# A minibinder for a CS domain-containing protein

Let us begin with a phenylalanine. It sits in a helix of our target, a CS domain-containing protein from Ditrysia, with leucine and methionine side chains nearby and charged residues around the edges of the site.

The target sequence: MTSQVTPPSVSWAQRNARIFLTFNVECEKPDINIEPKSITFKGICEPEKKMHEVLIPLYAEVDPKKSMWVNKGRLIEVLLAKEKVDEPYWPSLTSDKKKHHWLKVDFNRWQDEDESGDDLDNMNDMFSDKDMNIQFGGDNEKDDSSSGEEEDLPDIE

The starting design, a helical minibinder of 92 residues: SPVEMLRKKVIRVAEMILDIVKEQYKKIYKKYGDRAAKYLKQIEKIIDKLKKLLKELKNGNLSEKELEEMFDRAIKLFQELIVIAKEAKRNN

Modelled complex:
Amino acid sequence: MTSQVTPPSVSWAQRNARIFLTFNVECEKPDINIEPKSITFKGICEPEKKMHEVLIPLYAEVDPKKSMWVNKGRLIEVLLAKEKVDEPYWPSLTSDKKKHHWLKVDFNRWQDEDESGDDLDNMNDMFSDKDMNIQFGGDNEKDDSSSGEEEDLPDIE
Amino acid sequence: SPVEMLRKKVIRVAEMILDIVKEQYKKIYKKYGDRAAKYLKQIEKIIDKLKKLLKELKNGNLSEKELEEMFDRAIKLFQELIVIAKEAKRNN
């Protein structure tokens, strides 16, 4: 019997510039990877300490370096920055054009394209928590000759 | 190091906030034009303050406490933008 892969419950909404995603799981050490055309989640989640995992192929590109997530304890909030902001709303979150049982619309955050307002209150909620638990996509630094080396002037002795 | 990791996080938050502030400037100008001039000037001041804060973050040897204070400053500037954006919408 192969190990069962259980996806987390995901809800989503969008604005002109950004996608809001929520992983509706309590997971202490989630492994979240944001790439231009996908986001992956992997973690051992409460209450049964069971592995949850999903790969979400995105409808269009996002910028991982401008995308972030925050573990709120009972859930994990994700903000994905759309790569192209002057284009129409995504017709779906995923590029695979499938209905997924783990994916639903976040009606509390959804705004129609004509009514698309600012996402400022949602982002303020993500930033304003007393616990600065923000994590960014493009997270590590395979290009990290460290910000210091490339941004610092070359000071070769 | 923990301090260098904190520094990078604060820089990225401040850069994200700066991008958002610039987006709001463009949206307000596109929607209201010159009628929103006073709000646009207030947002320009926020942009200038964020740019100065980013210079300090990138060029300074800052302690962990100083980095947390600069994070709070960036968040306060973002909250000022929210107030300005709401006032511009209400009054135009």

Every structure and every effect on binding here is computed, and none is measured.

That phenylalanine is the target's Phe127, and binder helices 1 and 3 both lean on it. Helix 1 also reaches the target's Arg18, Lys66 and Phe136, while helix 3 runs along the target's Leu120 and Asn124. A script picks the replacements, and each variant is built on the running best, initially the starting design.

1. We start with E23M and F78W. Binder Glu23, in helix 1, forms a salt bridge with target Arg18, and binder Phe78, in helix 3, rests against target Leu120, Met123, Asn124 and Phe127. The predicted verdict is an impaired binder. Met23 finds no lasting partner. Trp78 keeps the old contacts and adds a hydrogen bond to target Asn124, but the pose shifts and binder Asp19 loses its salt bridge. Either the lost charge or the larger ring could be responsible.

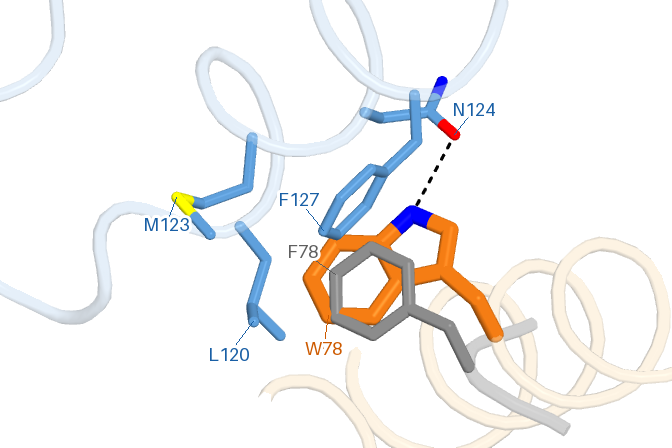
F78W beside target Leu120, Met123, Asn124 and Phe127, with the old side chain gray, the new one orange and the target's residues blue. Each close-up shows one of several predicted models, with close polar atoms joined by dashes; the text follows the consensus of the predictions, so the two can differ.

2. Next come K58R and A85E. Binder Lys58, in helix 2, has no lasting target contact, and Ala85, in helix 3, grazes target Leu120. Predicted binding is on par with the running best. Arg58 only brushes target Glu150. Glu85 rests on target Leu120 but sits near target Asp118, so repulsion may offset the added packing.

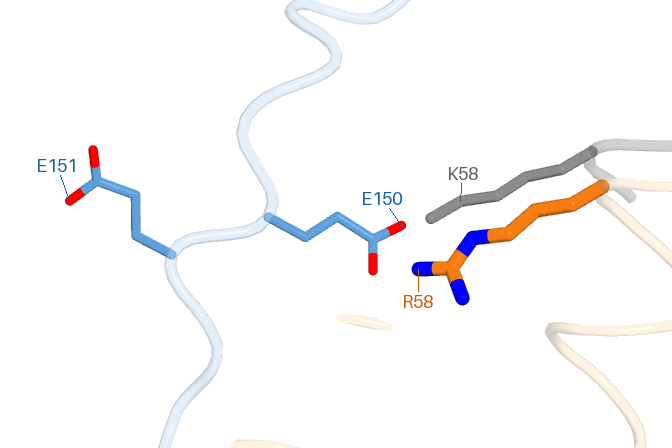
K58R with target Glu150 and Glu151.

3. Now take E4D, at a helix 1 position without a target partner, and F78L, which removes the ring lying against the target helix. Swapped in, the pair does not alter predicted binding. Leu78 retains only target Phe127, while binder Val13 and Met16 pick up target Phe127 and Met123, respectively. Helix 1 may be compensating for the smaller side chain.

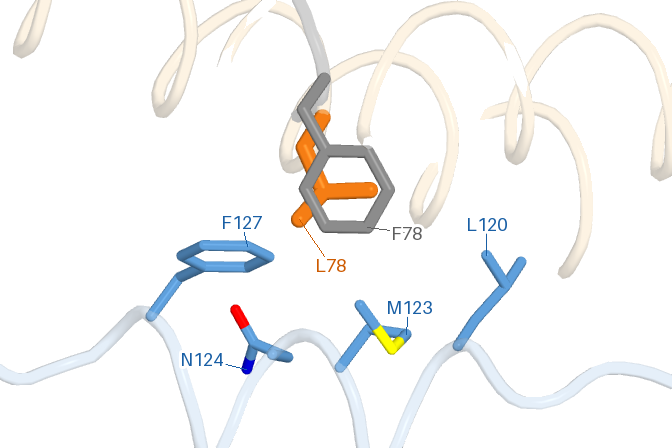
F78L with target Leu120, Met123, Asn124 and Phe127.

4. K8Q replaces a helix 1 lysine that skims Asp144 and Ser146 in the target's acidic tail. The computed verdict is neutral for binding. Gln8 has no persistent contact, which suggests that those glancing encounters contribute little.

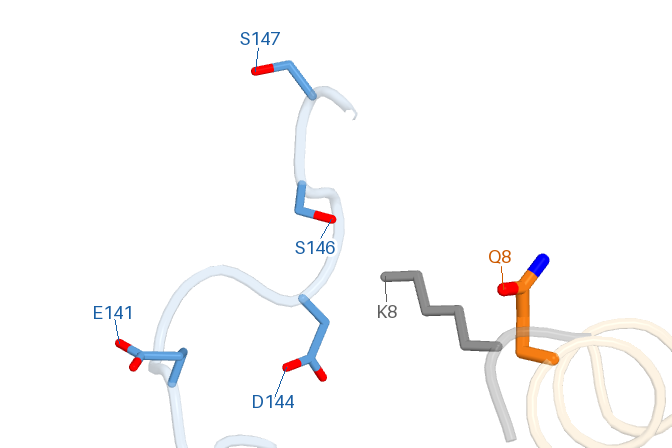
K8Q with target Glu141, Asp144, Ser146 and Ser147.

5. I17V trims a helix 1 side chain that lies against target Phe127. Here the replacement keeps modelled binding steady. Val17 still reaches the ring, so the extra carbon of isoleucine appears dispensable.

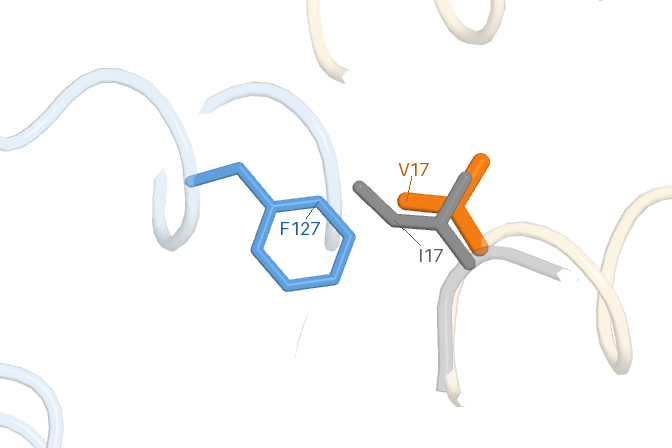
I17V beside target Phe127.

6. I17Y changes that same neighbor of target Phe127, and A85K changes the alanine grazing target Leu120. In the prediction, the pair seems unfavorable to binding. Tyr17 still meets Phe127, and Lys85 just reaches target Asp118, but binder Ile75 loses target Phe127 and binder Phe78 loses target Met123. The bulky tyrosine may crowd helix 3 away, although we cannot separate its effect from the lysine's.

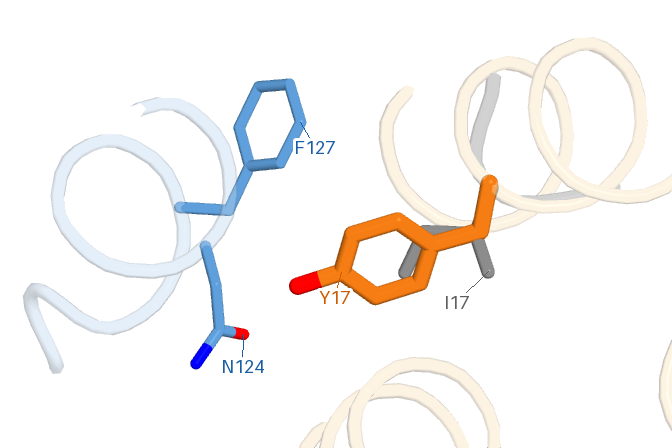
I17Y with target Asn124 and Phe127.

7. L81N puts a polar amide in helix 3, where leucine lightly touches target Leu120. The prediction is an equivalent binder. Asn81 makes the same faint contact, so this position is probably too peripheral for its hydrophobicity to matter much.

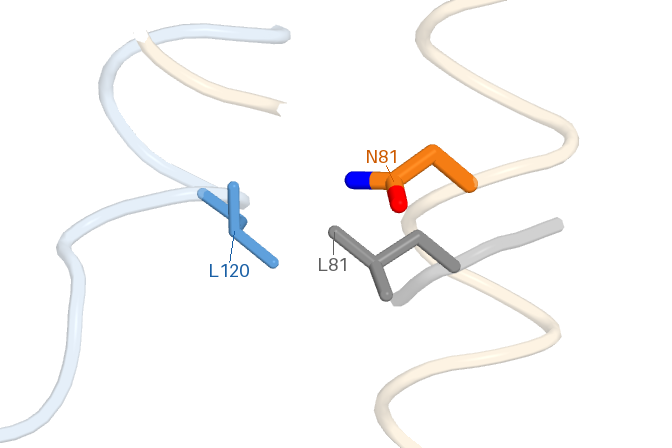
L81N beside target Leu120.

8. Consider R12D with E23Y, both in helix 1. Binder Arg12 hydrogen-bonds to the backbone of target Lys65 and Gly137 and lies against target Lys65 and Phe136, while binder Glu23 pairs with target Arg18. Computed binding is worse than that of the running best. Asp12 keeps only Phe136 and sits near the like charge of target Asp139. Tyr23 trades the salt bridge for packing against target Ala17 and Val85. Either loss of polar interactions could explain the decline.

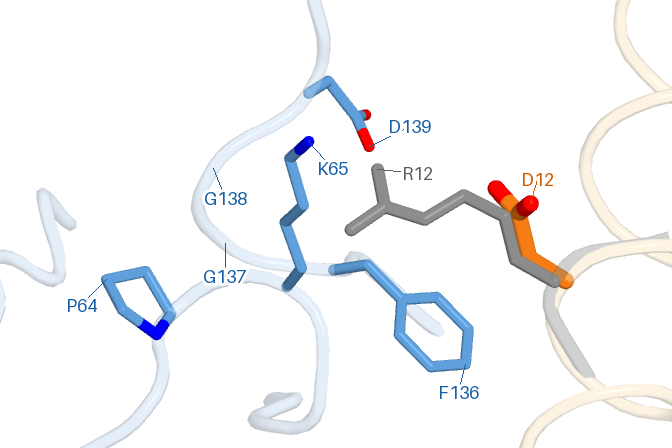
R12D with target Lys65, Phe136, Gly137 and Asp139.

9. E64A removes a helix 3 glutamate that has no regular partner on the target. Placed in the running best, it leaves predicted binding unchanged. Ala64 has no partner either, so the interface presumably feels little difference.

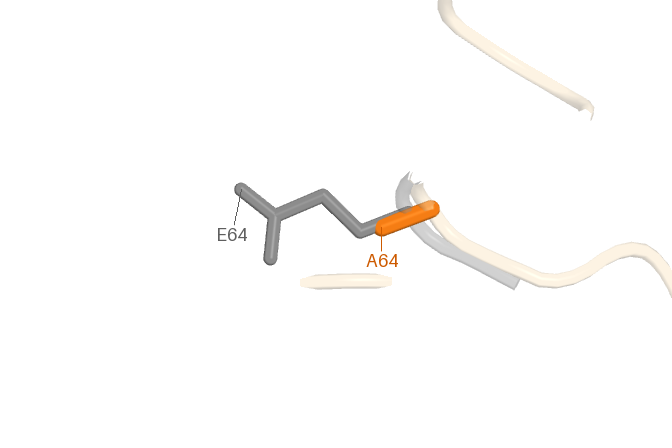
E64A, with no target residue close enough to be drawn.

10. We turn to R7Q and I82L. Binder Arg7, in helix 1, holds no target contact, and Ile82, in helix 3, sits against target Leu120 and Asn124. The modelled effect on binding is neutral. Gln7 stays free, and Leu82 keeps both neighbors, as we might expect of an isomer. Elsewhere, binder Lys86 loses its salt bridge and binder Lys27 gains a hydrogen bond to the backbone of target Gly117, changes that may balance.

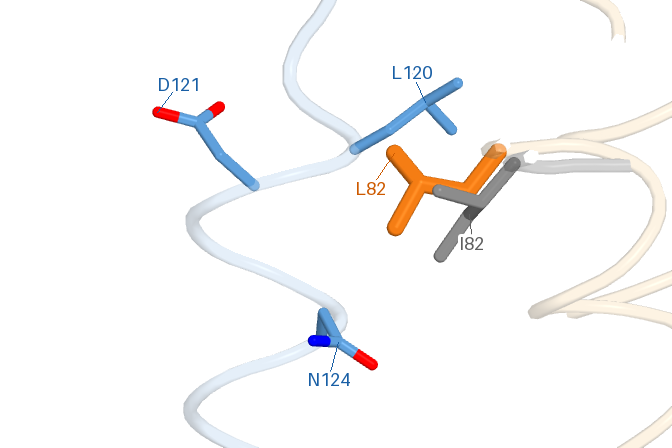
I82L with target Leu120, Asp121 and Asn124.

11. D19I and K86Y each replace a residue in a salt bridge: Asp19, in helix 1, pairs with target Lys66, and Lys86, in helix 3, with target Asp121. Here predicted binding holds steady. The pose shifts, Ile19 only skims target Arg18 and Lys66, and Tyr86 has no stable contact. These bridges may be worth little, or a new contact between binder Tyr25 and target Ile156 may compensate.

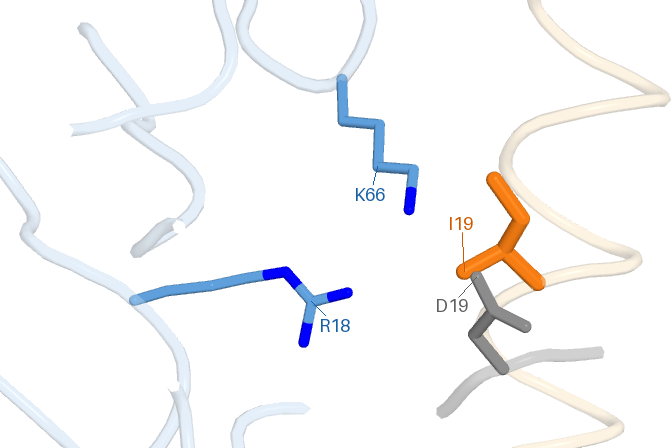
D19I with target Arg18 and Lys66.

12. Now we have M16R and F71S. Binder Met16, in helix 1, nestles among target Lys66, Met68, Phe127 and Phe136, and binder Phe71, in helix 3, covers target Met132 and Ile134. The pair seems inconsequential for computed binding. The pose moves and Ser71 hardly reaches Met132, but Arg16 keeps the methionine's neighbors. Its long hydrocarbon stem probably stands in for methionine.

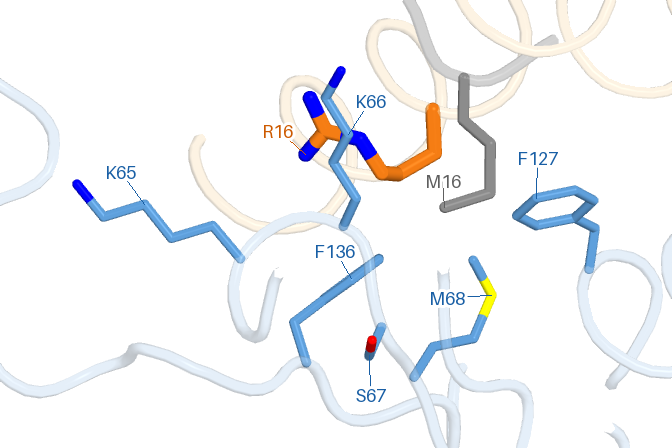
M16R with target Lys66, Met68, Phe127 and Phe136.

13. F78K and A85V both fall in helix 3, at the ring spanning the target helix and the alanine skimming target Leu120. The predicted result is a weaker binder. Lys78 touches target Phe127 and hydrogen-bonds to target Asn124, but gives up Leu120 and Met123. Binder Val85 settles on Leu120, and binder Ile17 loses Phe127. A charge in this oily patch is a plausible cost, though it is not tested alone.

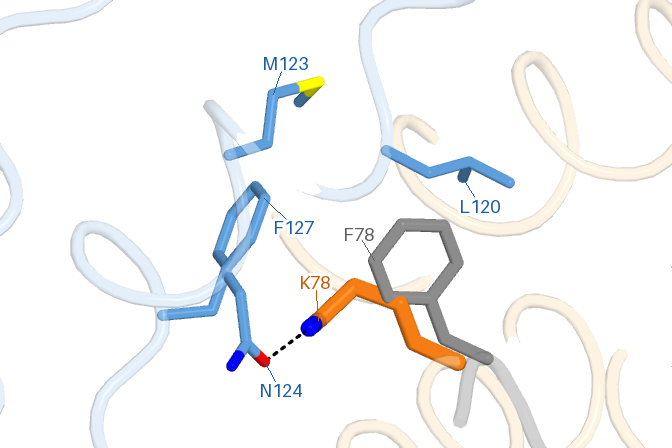
F78K with target Leu120, Met123, Asn124 and Phe127.

14. This variant combines M16I and A85V. Binder Met16 lies among target Lys66, Met68, Phe127 and Phe136, and binder Ala85 just reaches target Leu120. Predicted binding is better than that of the running best, and both replacements are carried forward. Ile16 keeps all but Met68, binder Val85 presses against Leu120, and binder Ile20 gains target Arg18. The branched side chains may fit more snugly, but neither can take the credit alone.

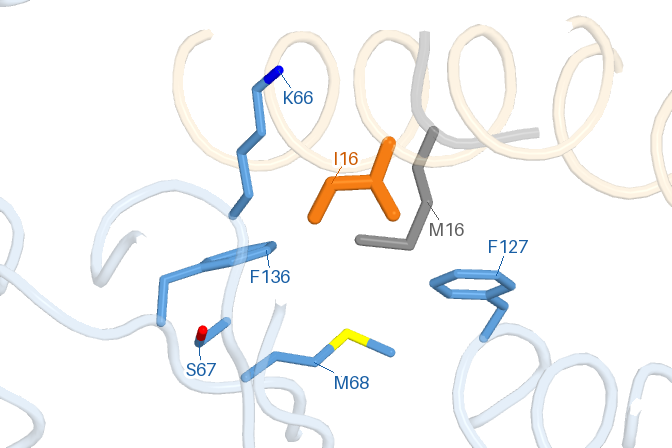
M16I with target Lys66, Met68, Phe127 and Phe136.

15. K58R returns by itself, at the helix 2 lysine that lacks a consistent target contact. Swapped into the new running best, it does not alter expected binding. Arg58 also lacks a partner, which fits a position outside the interface.

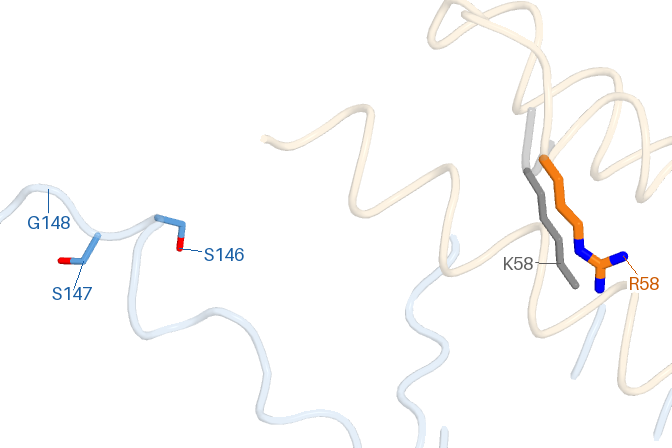
K58R with target Ser146, Ser147 and Gly148.

16. E23L and F78Y revisit the binder's salt bridge to target Arg18 and its ring against the target helix. The computed verdict is destabilizing for binding. Leu23 has no enduring contact. Tyr78 preserves the ring's packing and hydrogen-bonds to the backbone of target Leu120, yet binder Ile16 and Ile20 both lose target Phe127. The missing bridge, the loosened packing or both may outweigh the new bond.

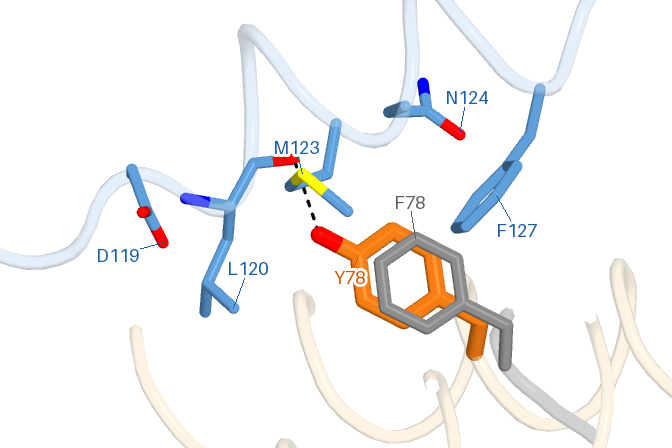
F78Y with target Leu120, Met123, Asn124 and Phe127.

17. V13A shrinks a helix 1 residue that rests on target Phe136. Here the replacement raises predicted binding, and it joins the running best. Ala13 touches both target Phe127 and Phe136, and binder Ile16 gains target Met68, although binder Ile20 loses target Arg18 and Phe127. The smaller side chain probably lets this part of the helix settle closer to the rings, and alanine also suits a helix better than valine does.

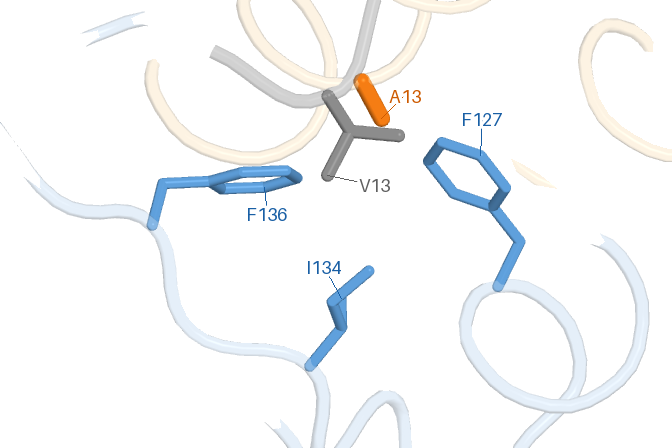
V13A with target Phe127, Ile134 and Phe136.

18. R12K exchanges one positive residue for another in helix 1, where arginine lies against target Lys65 and Phe136 and bonds to the backbone of target Lys65 and Gly137. The replacement seems unfavorable to modelled binding. Lys12 keeps the packing but loses the hydrogen bonds, and binder Lys9 slips off Phe136. Charge alone is apparently insufficient: arginine's broad guanidinium group can probably span backbone oxygens that lysine's amine cannot.

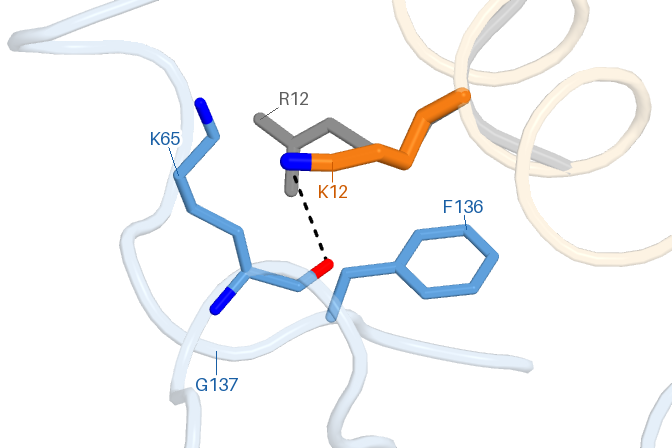
R12K, with the old binder laid onto the new pose, beside target Lys65, Phe136 and Gly137.

The overall best design carries V13A, M16I and A85V. Its predicted binding is far better than that of the start, and its interface is modelled with confidence.

Its sequence: SPVEMLRKKVIRAAEIILDIVKEQYKKIYKKYGDRAAKYLKQIEKIIDKLKKLLKELKNGNLSEKELEEMFDRAIKLFQELIVIVKEAKRNN

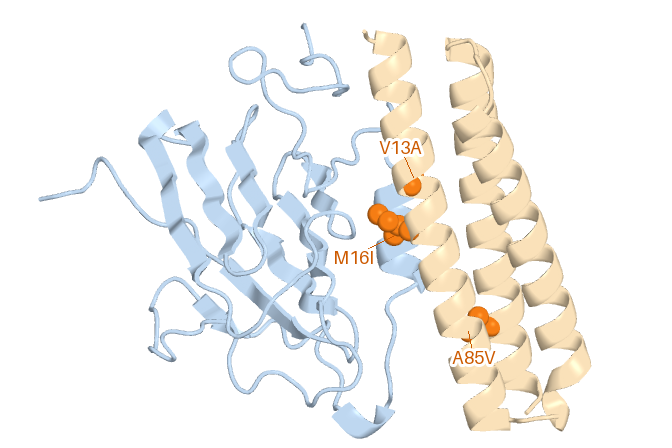
The whole final complex, with the target pale blue, the binder pale orange and the side chains changed by V13A, M16I and A85V as orange spheres.

So what does this target want? The predictions favor close hydrophobic packing around its Phe127 and Phe136. On binder helix 1, that means a small alanine at 13 and a modest aliphatic residue, isoleucine or valine, at 17. On helix 3, it means phenylalanine or leucine at 78 and isoleucine or leucine at 82, against the target helix. Binder Ile16 and Val85 are favored as a pair.

Among the binder's polar residues, the predictions favor Arg12 for its hold on the target backbone. Glu23, opposite target Arg18, also looks worth keeping, since every variant without it fares worse, though each has a second replacement. Binder positions 8, 58, 64 and 81 tolerate the replacements tried, as do the salt bridges at 19 and 86.

The predictions argue against lysine at binder position 12. Less firmly, because the evidence comes from paired replacements, they also discourage aspartate at 12, tyrosine at 17, and lysine or a larger ring at 78, even when these add a hydrogen bond.